The target is a TIGR04076 family protein.

Target sequence: MTETPDGDMDIYDLRVTVDRIEGRSVCGMAVGDHFELTDSAHLKLPDGQHFCVYALASVLPFLAAKQRDLAAGDWLAQDSHFACPDPEERLVMKVERTCRRRMNSADLT

Starting nanobody, numbered sequentially like the target: QVQLQESGGGLVQPGGSLRLSCAASGTPFGFLLLGWYRQAPGKERELVASINFLGAAAYAESVEGRFTISRDNVKNTLYLQMNSLKPEDTAMYYCRDFNYDSWGQGTQVTVSS

This is the structural model for those sequences.
Amino acid sequence: MTETPDGDMDIYDLRVTVDRIEGRSVCGMAVGDHFELTDSAHLKLPDGQHFCVYALASVLPFLAAKQRDLAAGDWLAQDSHFACPDPEERLVMKVERTCRRRMNSADLT
Amino acid sequence: QVQLQESGGGLVQPGGSLRLSCAASGTPFGFLLLGWYRQAPGKERELVASINFLGAAAYAESVEGRFTISRDNVKNTLYLQMNSLKPEDTAMYYCRDFNYDSWGQGTQVTVSS
């Protein structure tokens, strides 16, 4: 959904999870490792855990669009899978929508 | 969902060359991690080569220096150039999309004199 006339809009929180690793993870990642994107722009990690910056970089360009309502035919409207750049690691992440929040465009970053 | 179709297999003599192609559709091709696998009769399917969306590639030791994986993001096509073919390269060759775990139907490569 796009912005209403008064600037109110729905924004999804997202969860990015390592779905598969078929090679060796050089960044110490494991299946199930994740981060969340909440409140439009807050990246959250479980306490004491890391997330590989190169894996993060491969999903970052798509997160803003994935947070918004999308047309049914948009490939980002489905469960989205992104691969880490390292071809030997063969690490694949999935991006899922979680909470839907009502926010105003004046407060978004 | 990704749809994949291989072509370019055939019968070739030892020392010969073949170029395999894999046409892709369904999902934006330019973000996929892609690879070629092969399966000889009675053996498990094995990874031959993979290539990320930036064009960086990795190879199995058995084919390094002889095979080249490449991609054309305009034509949405994955390639495998196979040179200096040996009888042990005989197998069904499959292209694979790692993002969605999609496979093609395969193309047969037979290296025999």

Nothing here is measured: every structure and every effect on binding is a prediction.

The first variant combines A57→Y in CDR2 with Y100→S in CDR3. A57 only grazes the target's P87, while Y100 rests against the target's H81 and hydrogen-bonds to its backbone. As a result of the pair, predicted affinity decreases. The binder has no reliable placement, and either the lost ring at 100 or the added bulk at 57 could be responsible. The starting design remains the baseline.

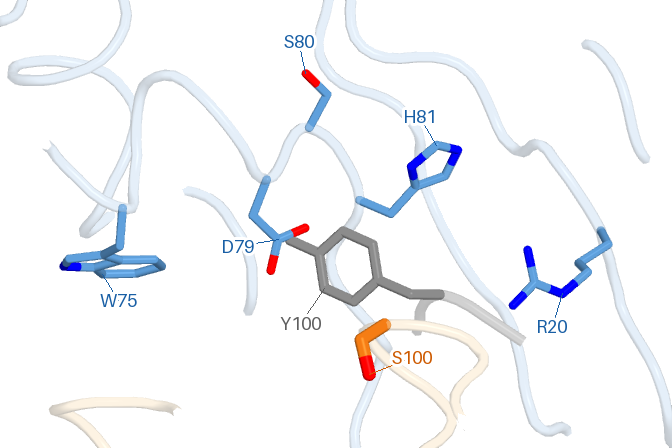
Y100→S, with the old side chain in gray, the new one in orange, and target residues R20, W75, D79, S80 and H81 in blue. These views use one predicted model apiece and draw its polar contacts as dashes; the description keeps to bonds found in a majority of the models.

N99→T changes a CDR3 residue that touches the target's H81, hydrogen-bonds to its backbone, and uses its own backbone to bond to the target's R20. Binding drops, per the model, and the arrangement of the complex becomes uncertain. Threonine is polar too, but it branches close to the backbone and probably cannot reproduce asparagine's reach. N99 stays.

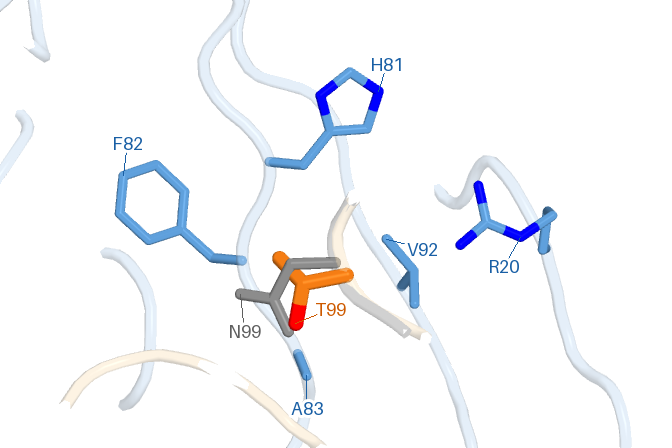
N99→T beside the target's R20, H81, F82, A83 and V92.

In CDR2, S50 hydrogen-bonds to the backbone of the target's P87. S50→D leaves the nanobody a stronger predicted binder. Aspartate gives up that bond but lies against P87 and forms a salt bridge with the target's R90. Pairing opposite charges is the likely gain, and this variant becomes the baseline.

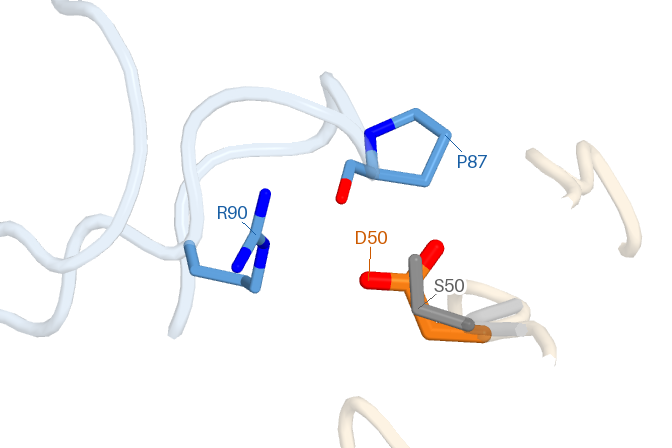
S50→D with the target's P87 and R90.

Next come F53→M in CDR2 and R96→K in CDR3. F53 leans on the target's P85, and R96 forms a salt bridge with the target's E22 while sitting near its positively charged R20. With both installed, the binder is expected to be about equivalent. Methionine finds no lasting contact, lysine keeps the bridge, and the binder's F98 now touches E22. Either positive side chain seems able to serve at 96, though the two changes could offset each other. Neither is kept.

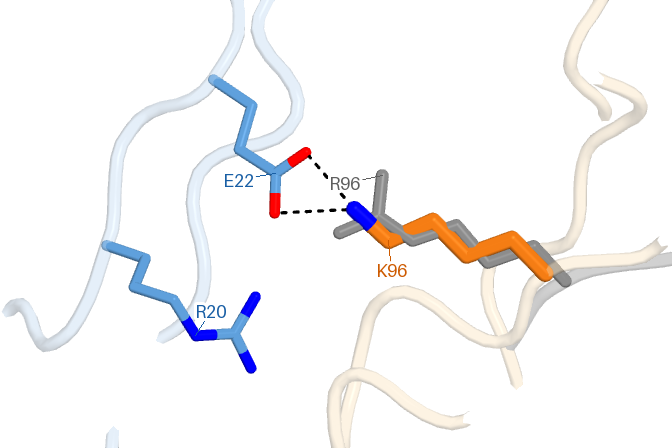
R96→K with the target's R20 and E22.

P28→T alters a CDR1 residue lying against the target's W75, and D50→T replaces the partner of the target's R90. As a result, modelled affinity decreases. T28 still touches W75, while T50 bonds to the backbone of the target's P87 much as serine did. The missing salt bridge is the likeliest cause, although the change at 28 may contribute. The baseline stands.

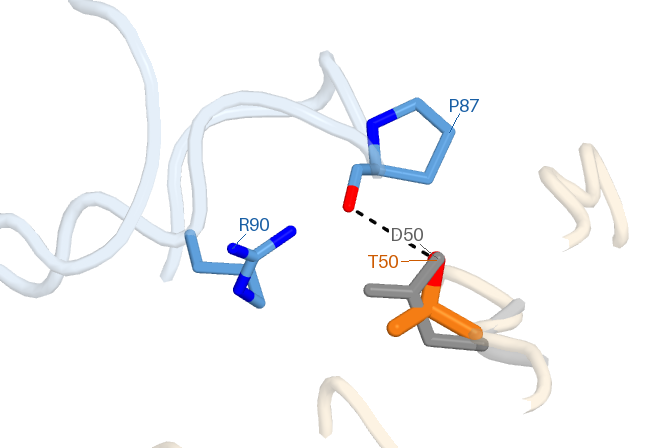
D50→T with the target's P87 and R90.

Another variant tries A58→Y and Y100→F. In CDR2, A58 touches the target's P87 and E88, while Y100 has its contact and backbone bond with the target's H81. Binding holds roughly steady, per the model. Y58 meets the same two residues, F100 stays against H81 without the hydrogen bond, and the binder's D50 adds close contact with the target's R90. This suggests that the ring at 100 matters more than its hydroxyl. The pair is not carried forward.

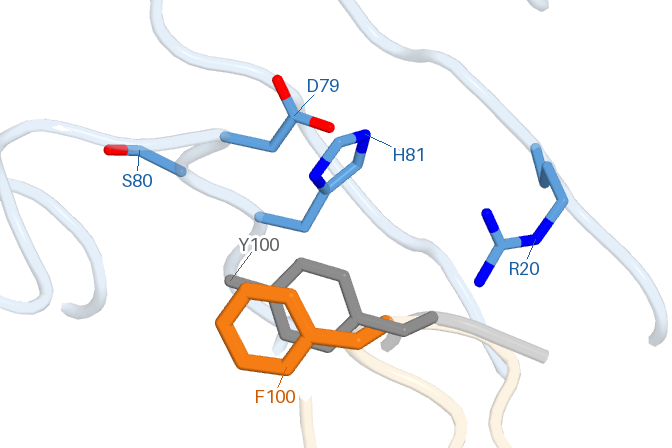
Y100→F near the target's R20, D79, S80 and H81.

F31, in CDR1, nestles against the target's W75 and F82. F31→W leaves the nanobody an about equally good binder in the prediction. Tryptophan meets the target's F62 instead, apparently trading one set of aromatic contacts for another with no net gain. The baseline keeps F31.

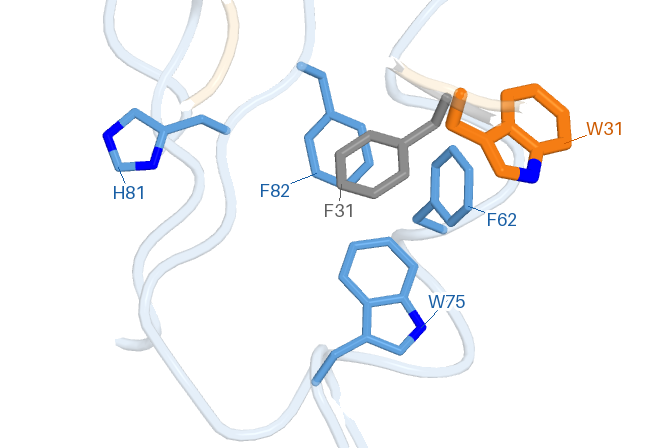
F31→W among the target's F62, W75, H81 and F82.

N99→T returns, now on the baseline containing D50, where asparagine still bonds to the target's R20 and H81. With threonine installed, the computed binder is far inferior. Once more no dependable complex emerges, so the salt bridge at 50 does not appear to compensate for disturbing this part of CDR3. N99 is retained.

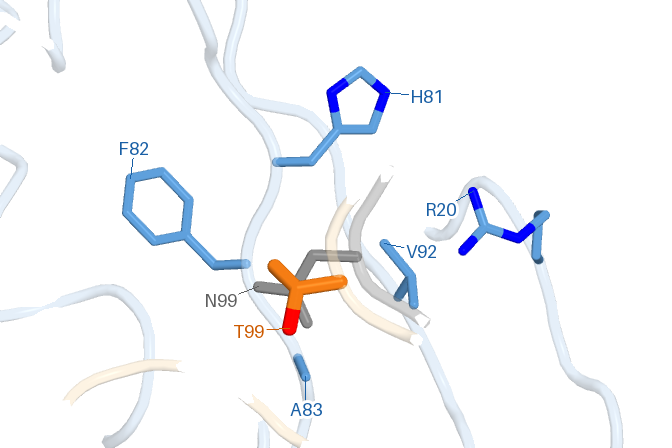
N99→T with the target's R20, H81, F82, A83 and V92.

D50→S restores the original serine in place of the bridge to the target's R90, and A57→T enlarges the residue that brushes the target's P87. As a result of these changes, predicted affinity decreases. The binding geometry is left unresolved. Serine was already less favorable at 50, but it did support a defined complex, so threonine at 57 may add a cost of its own. Both are dropped.

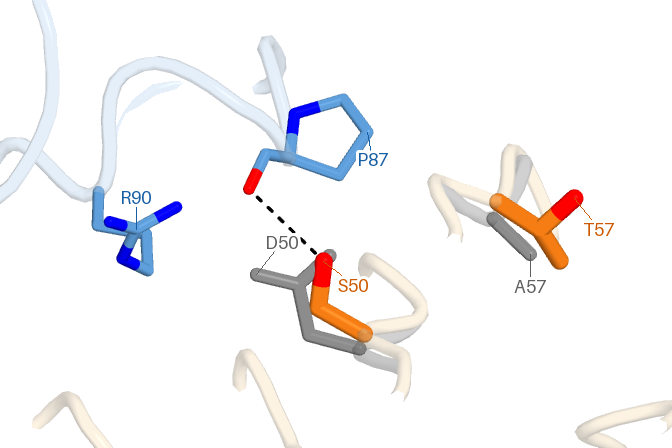
D50→S and A57→T near the target's P87 and R90.

F98→I changes a CDR3 residue whose backbone bonds to the target's R20 and which lies against the target's R90. Binding rises, per the model. Isoleucine keeps both interactions, so the contacts do not explain the gain, though a more compact hydrophobic side chain may fit more easily here. I98 joins D50 in the baseline.

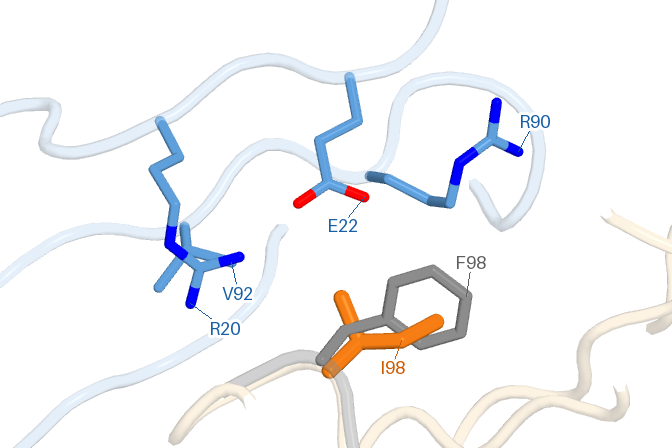
F98→I among the target's R20, E22, R90 and V92.

L33, in CDR1, sits against the target's A83, P87 and R90. L33→D leaves the nanobody a much weaker predicted binder, with no well-defined position on the target. An acid near R90 might look attractive, but this one removes a hydrophobic contact and probably buries a charge against alanine and proline. Leucine stays.

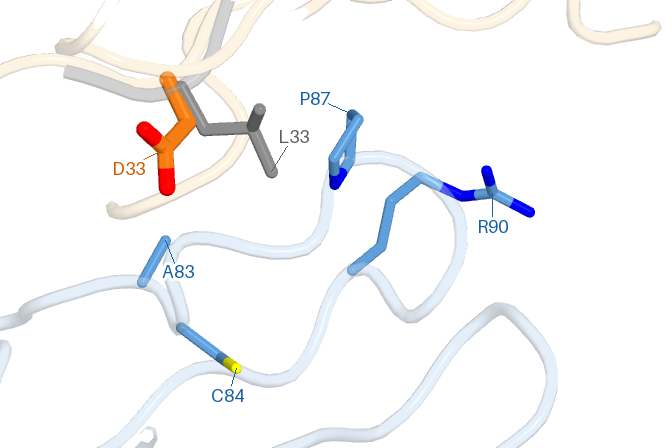
L33→D, overlaid on the earlier design's pose, with the target's A83, C84, P87 and R90.

F31→L and L33→I keep both CDR1 positions hydrophobic. F31 touches the target's W75 and F82, and L33 its A83, P87 and R90. With the pair installed, the binder is predicted to be inferior. On the target, L31 meets F62 and W75, while I33 reaches only A83. The binder's framework residue L47 also loses R90, although N99 gains a bond from its backbone to the target's H81. Thinner packing around P87 and R90 plausibly explains the loss, but neither change is tested alone. The baseline is unchanged.

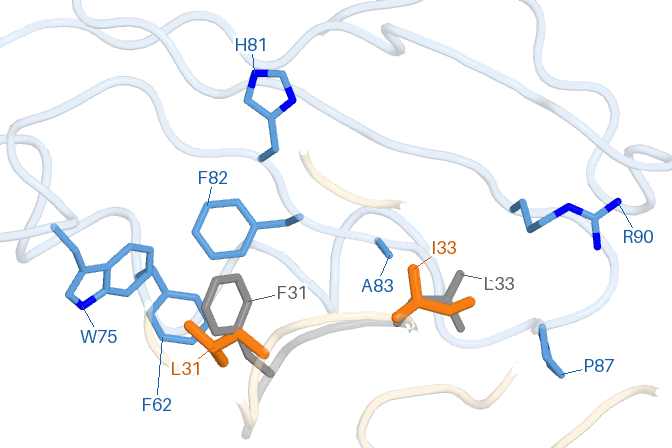
F31→L and L33→I with the target's F62, W75, F82, A83, P87 and R90.

N99→W puts a large aromatic side chain where asparagine bonds to the target's R20 and H81. As a result, computed affinity decreases sharply, and the binder's placement cannot be trusted. Together with the threonine results, this suggests a site that needs asparagine's particular shape and hydrogen bonding. The change is discarded.

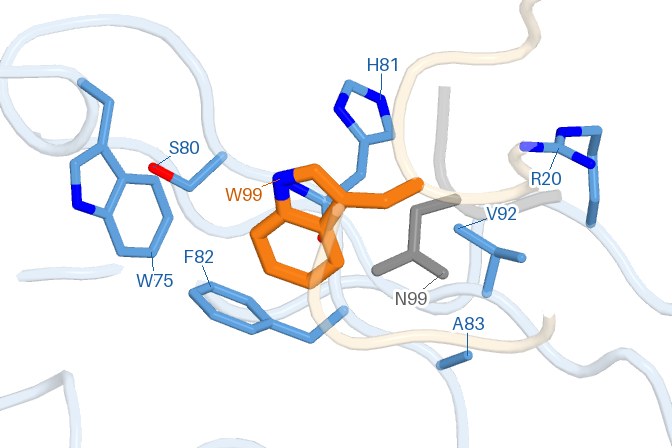
N99→W, overlaid on the earlier design's pose, near the target's R20, H81, F82, A83 and V92.

The next variant tries G30→E in CDR1 and N52→S in CDR2. G30 has no persistent target contact, while N52 touches the target's P85 and bonds to its backbone. Binding rises, per the model. E30 stays clear of the target, and S52 keeps both interactions. The binder's L54 and A56 now reach the target's P85 and P87 respectively, and its F31 trades the target's F82 for F62. A smaller residue at 52 may let CDR2 settle closer, but the credit cannot be divided. Both changes enter the baseline.

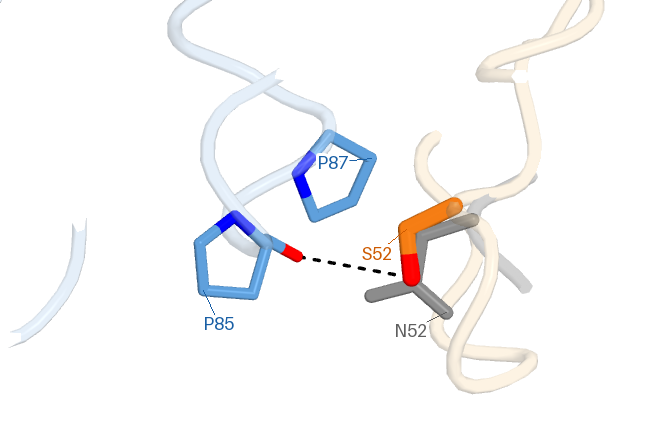
N52→S with the target's P85 and P87.

F31→I and F53→H replace two phenylalanines, the first now against the target's F62 and W75, the second against its P85. The pair leaves the nanobody a stronger predicted binder. I31 touches the target's F62, W75 and F82 together, and H53 keeps P85 while adding a hydrogen bond to the target's S58. Fuller coverage of the aromatic patch and a ring that can also hydrogen-bond may each help. This becomes the baseline.

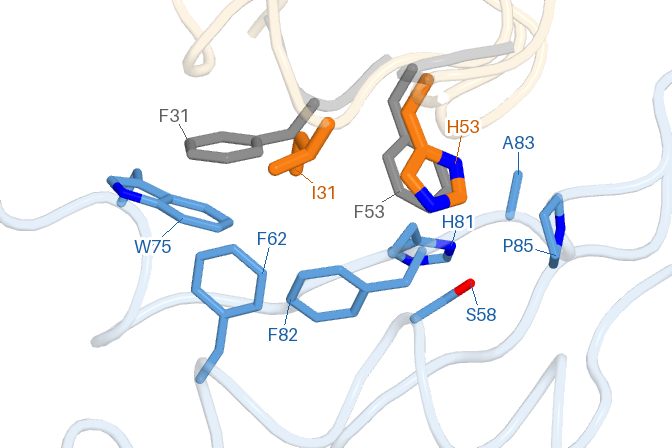
F31→I and F53→H with the target's S58, F62, W75, F82 and P85.

T27→W enlarges a CDR1 residue touching the target's W75, and S52→M replaces the serine bonded to the backbone of the target's P85. With these installed, the modelled binder is inferior. W27 touches the target's W75 and Q78. M52 still meets P85 but cannot make the bond, the binder's H53 and L54 both lose P85, and H53 also loses the target's S58. Methionine probably pushes CDR2 away, though W27 may share the blame. Neither is adopted.

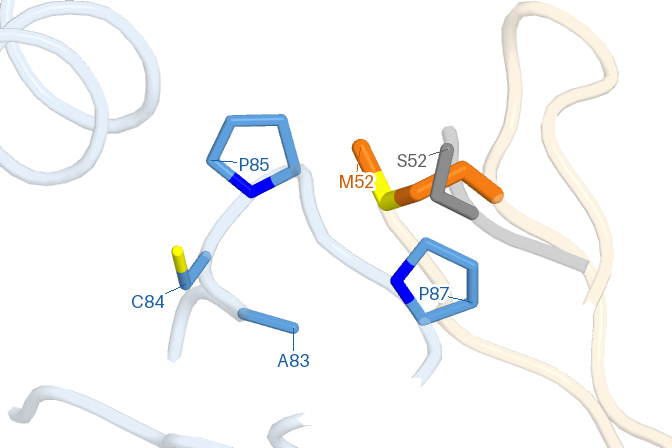
S52→M beside the target's A83, C84, P85 and P87.

R96→E reverses the charge of the residue that bridges to the target's E22 and sits near its R20. As a result, predicted affinity decreases greatly, with no credible docking arrangement. Glutamate could in principle pair with R20, but it would face a like charge at E22. Since lysine was tolerated, pairing with E22 seems to be what counts. R96 remains.

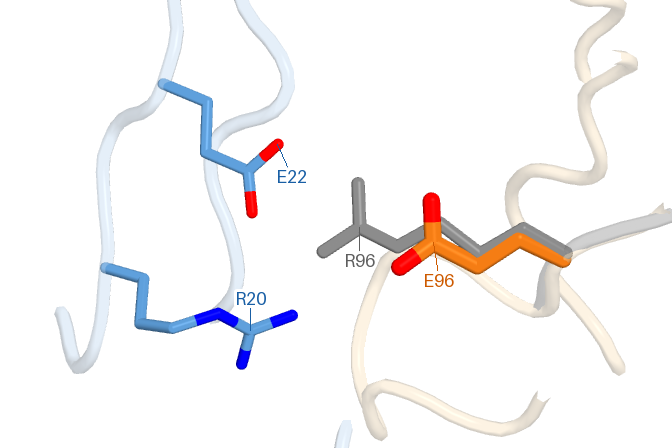
R96→E, overlaid on the earlier design's pose, with the target's R20 and E22.

D50→Q and A57→Y change the partner of the target's R90 and the alanine at the edge of its P87. Binding drops steeply, per the model, and the complex is again poorly defined. Neutral glutamine cannot form the salt bridge, and tyrosine may crowd the target's loop. Every variant that enlarges A57 lacks a reliable placement, but each also carries another change, so its role stays uncertain. The baseline stands.

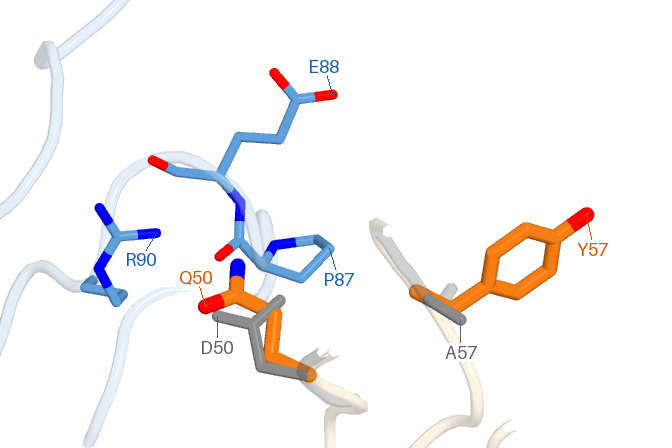
D50→Q and A57→Y, overlaid on the earlier design's pose, with the target's P87, E88 and R90.

The best design overall carries G30→E, F31→I, S50→D, N52→S, F53→H and F98→I. It is predicted to bind far better than the start, through a confidently modelled interface.

Final sequence: QVQLQESGGGLVQPGGSLRLSCAASGTPFEILLLGWYRQAPGKERELVADISHLGAAAYAESVEGRFTISRDNVKNTLYLQMNSLKPEDTAMYYCRDINYDSWGQGTQVTVSS

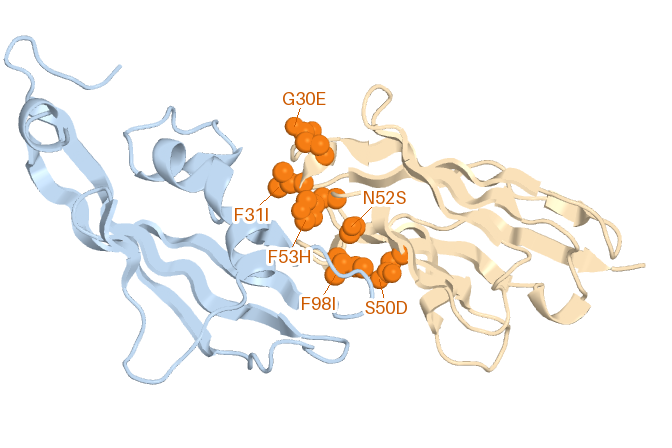
The final complex, with the target in pale blue, the binder in pale orange, and the side chains that differ from the start as orange spheres.

For this target, the predictions favor two charge pairs: aspartate at binder position 50 facing the target's R90, and a positive residue at 96 facing its E22. Between the binder's CDR3 and the target's strands, they favor isoleucine at 98, with its backbone bonded to R20, then asparagine at 99 and an aromatic ring at 100, both against H81.

They also favor well-fitted hydrophobic side chains in CDR1: leucine at 33 against the target's A83, P87 and R90, and isoleucine at 31 among its F62, W75 and F82. Along the target's P85 and P87, the preferred CDR2 has a small hydrogen-bonding residue at 52 and a histidine at 53 that reaches the target's S58. The preferences at 31, 52 and 53 all rest on paired changes.

The predictions argue against an acid at 33 or 96, replacing N99, and giving up the charge at 50. More tentatively, they disfavor bulk at 52 or 57 and losing the ring at 100.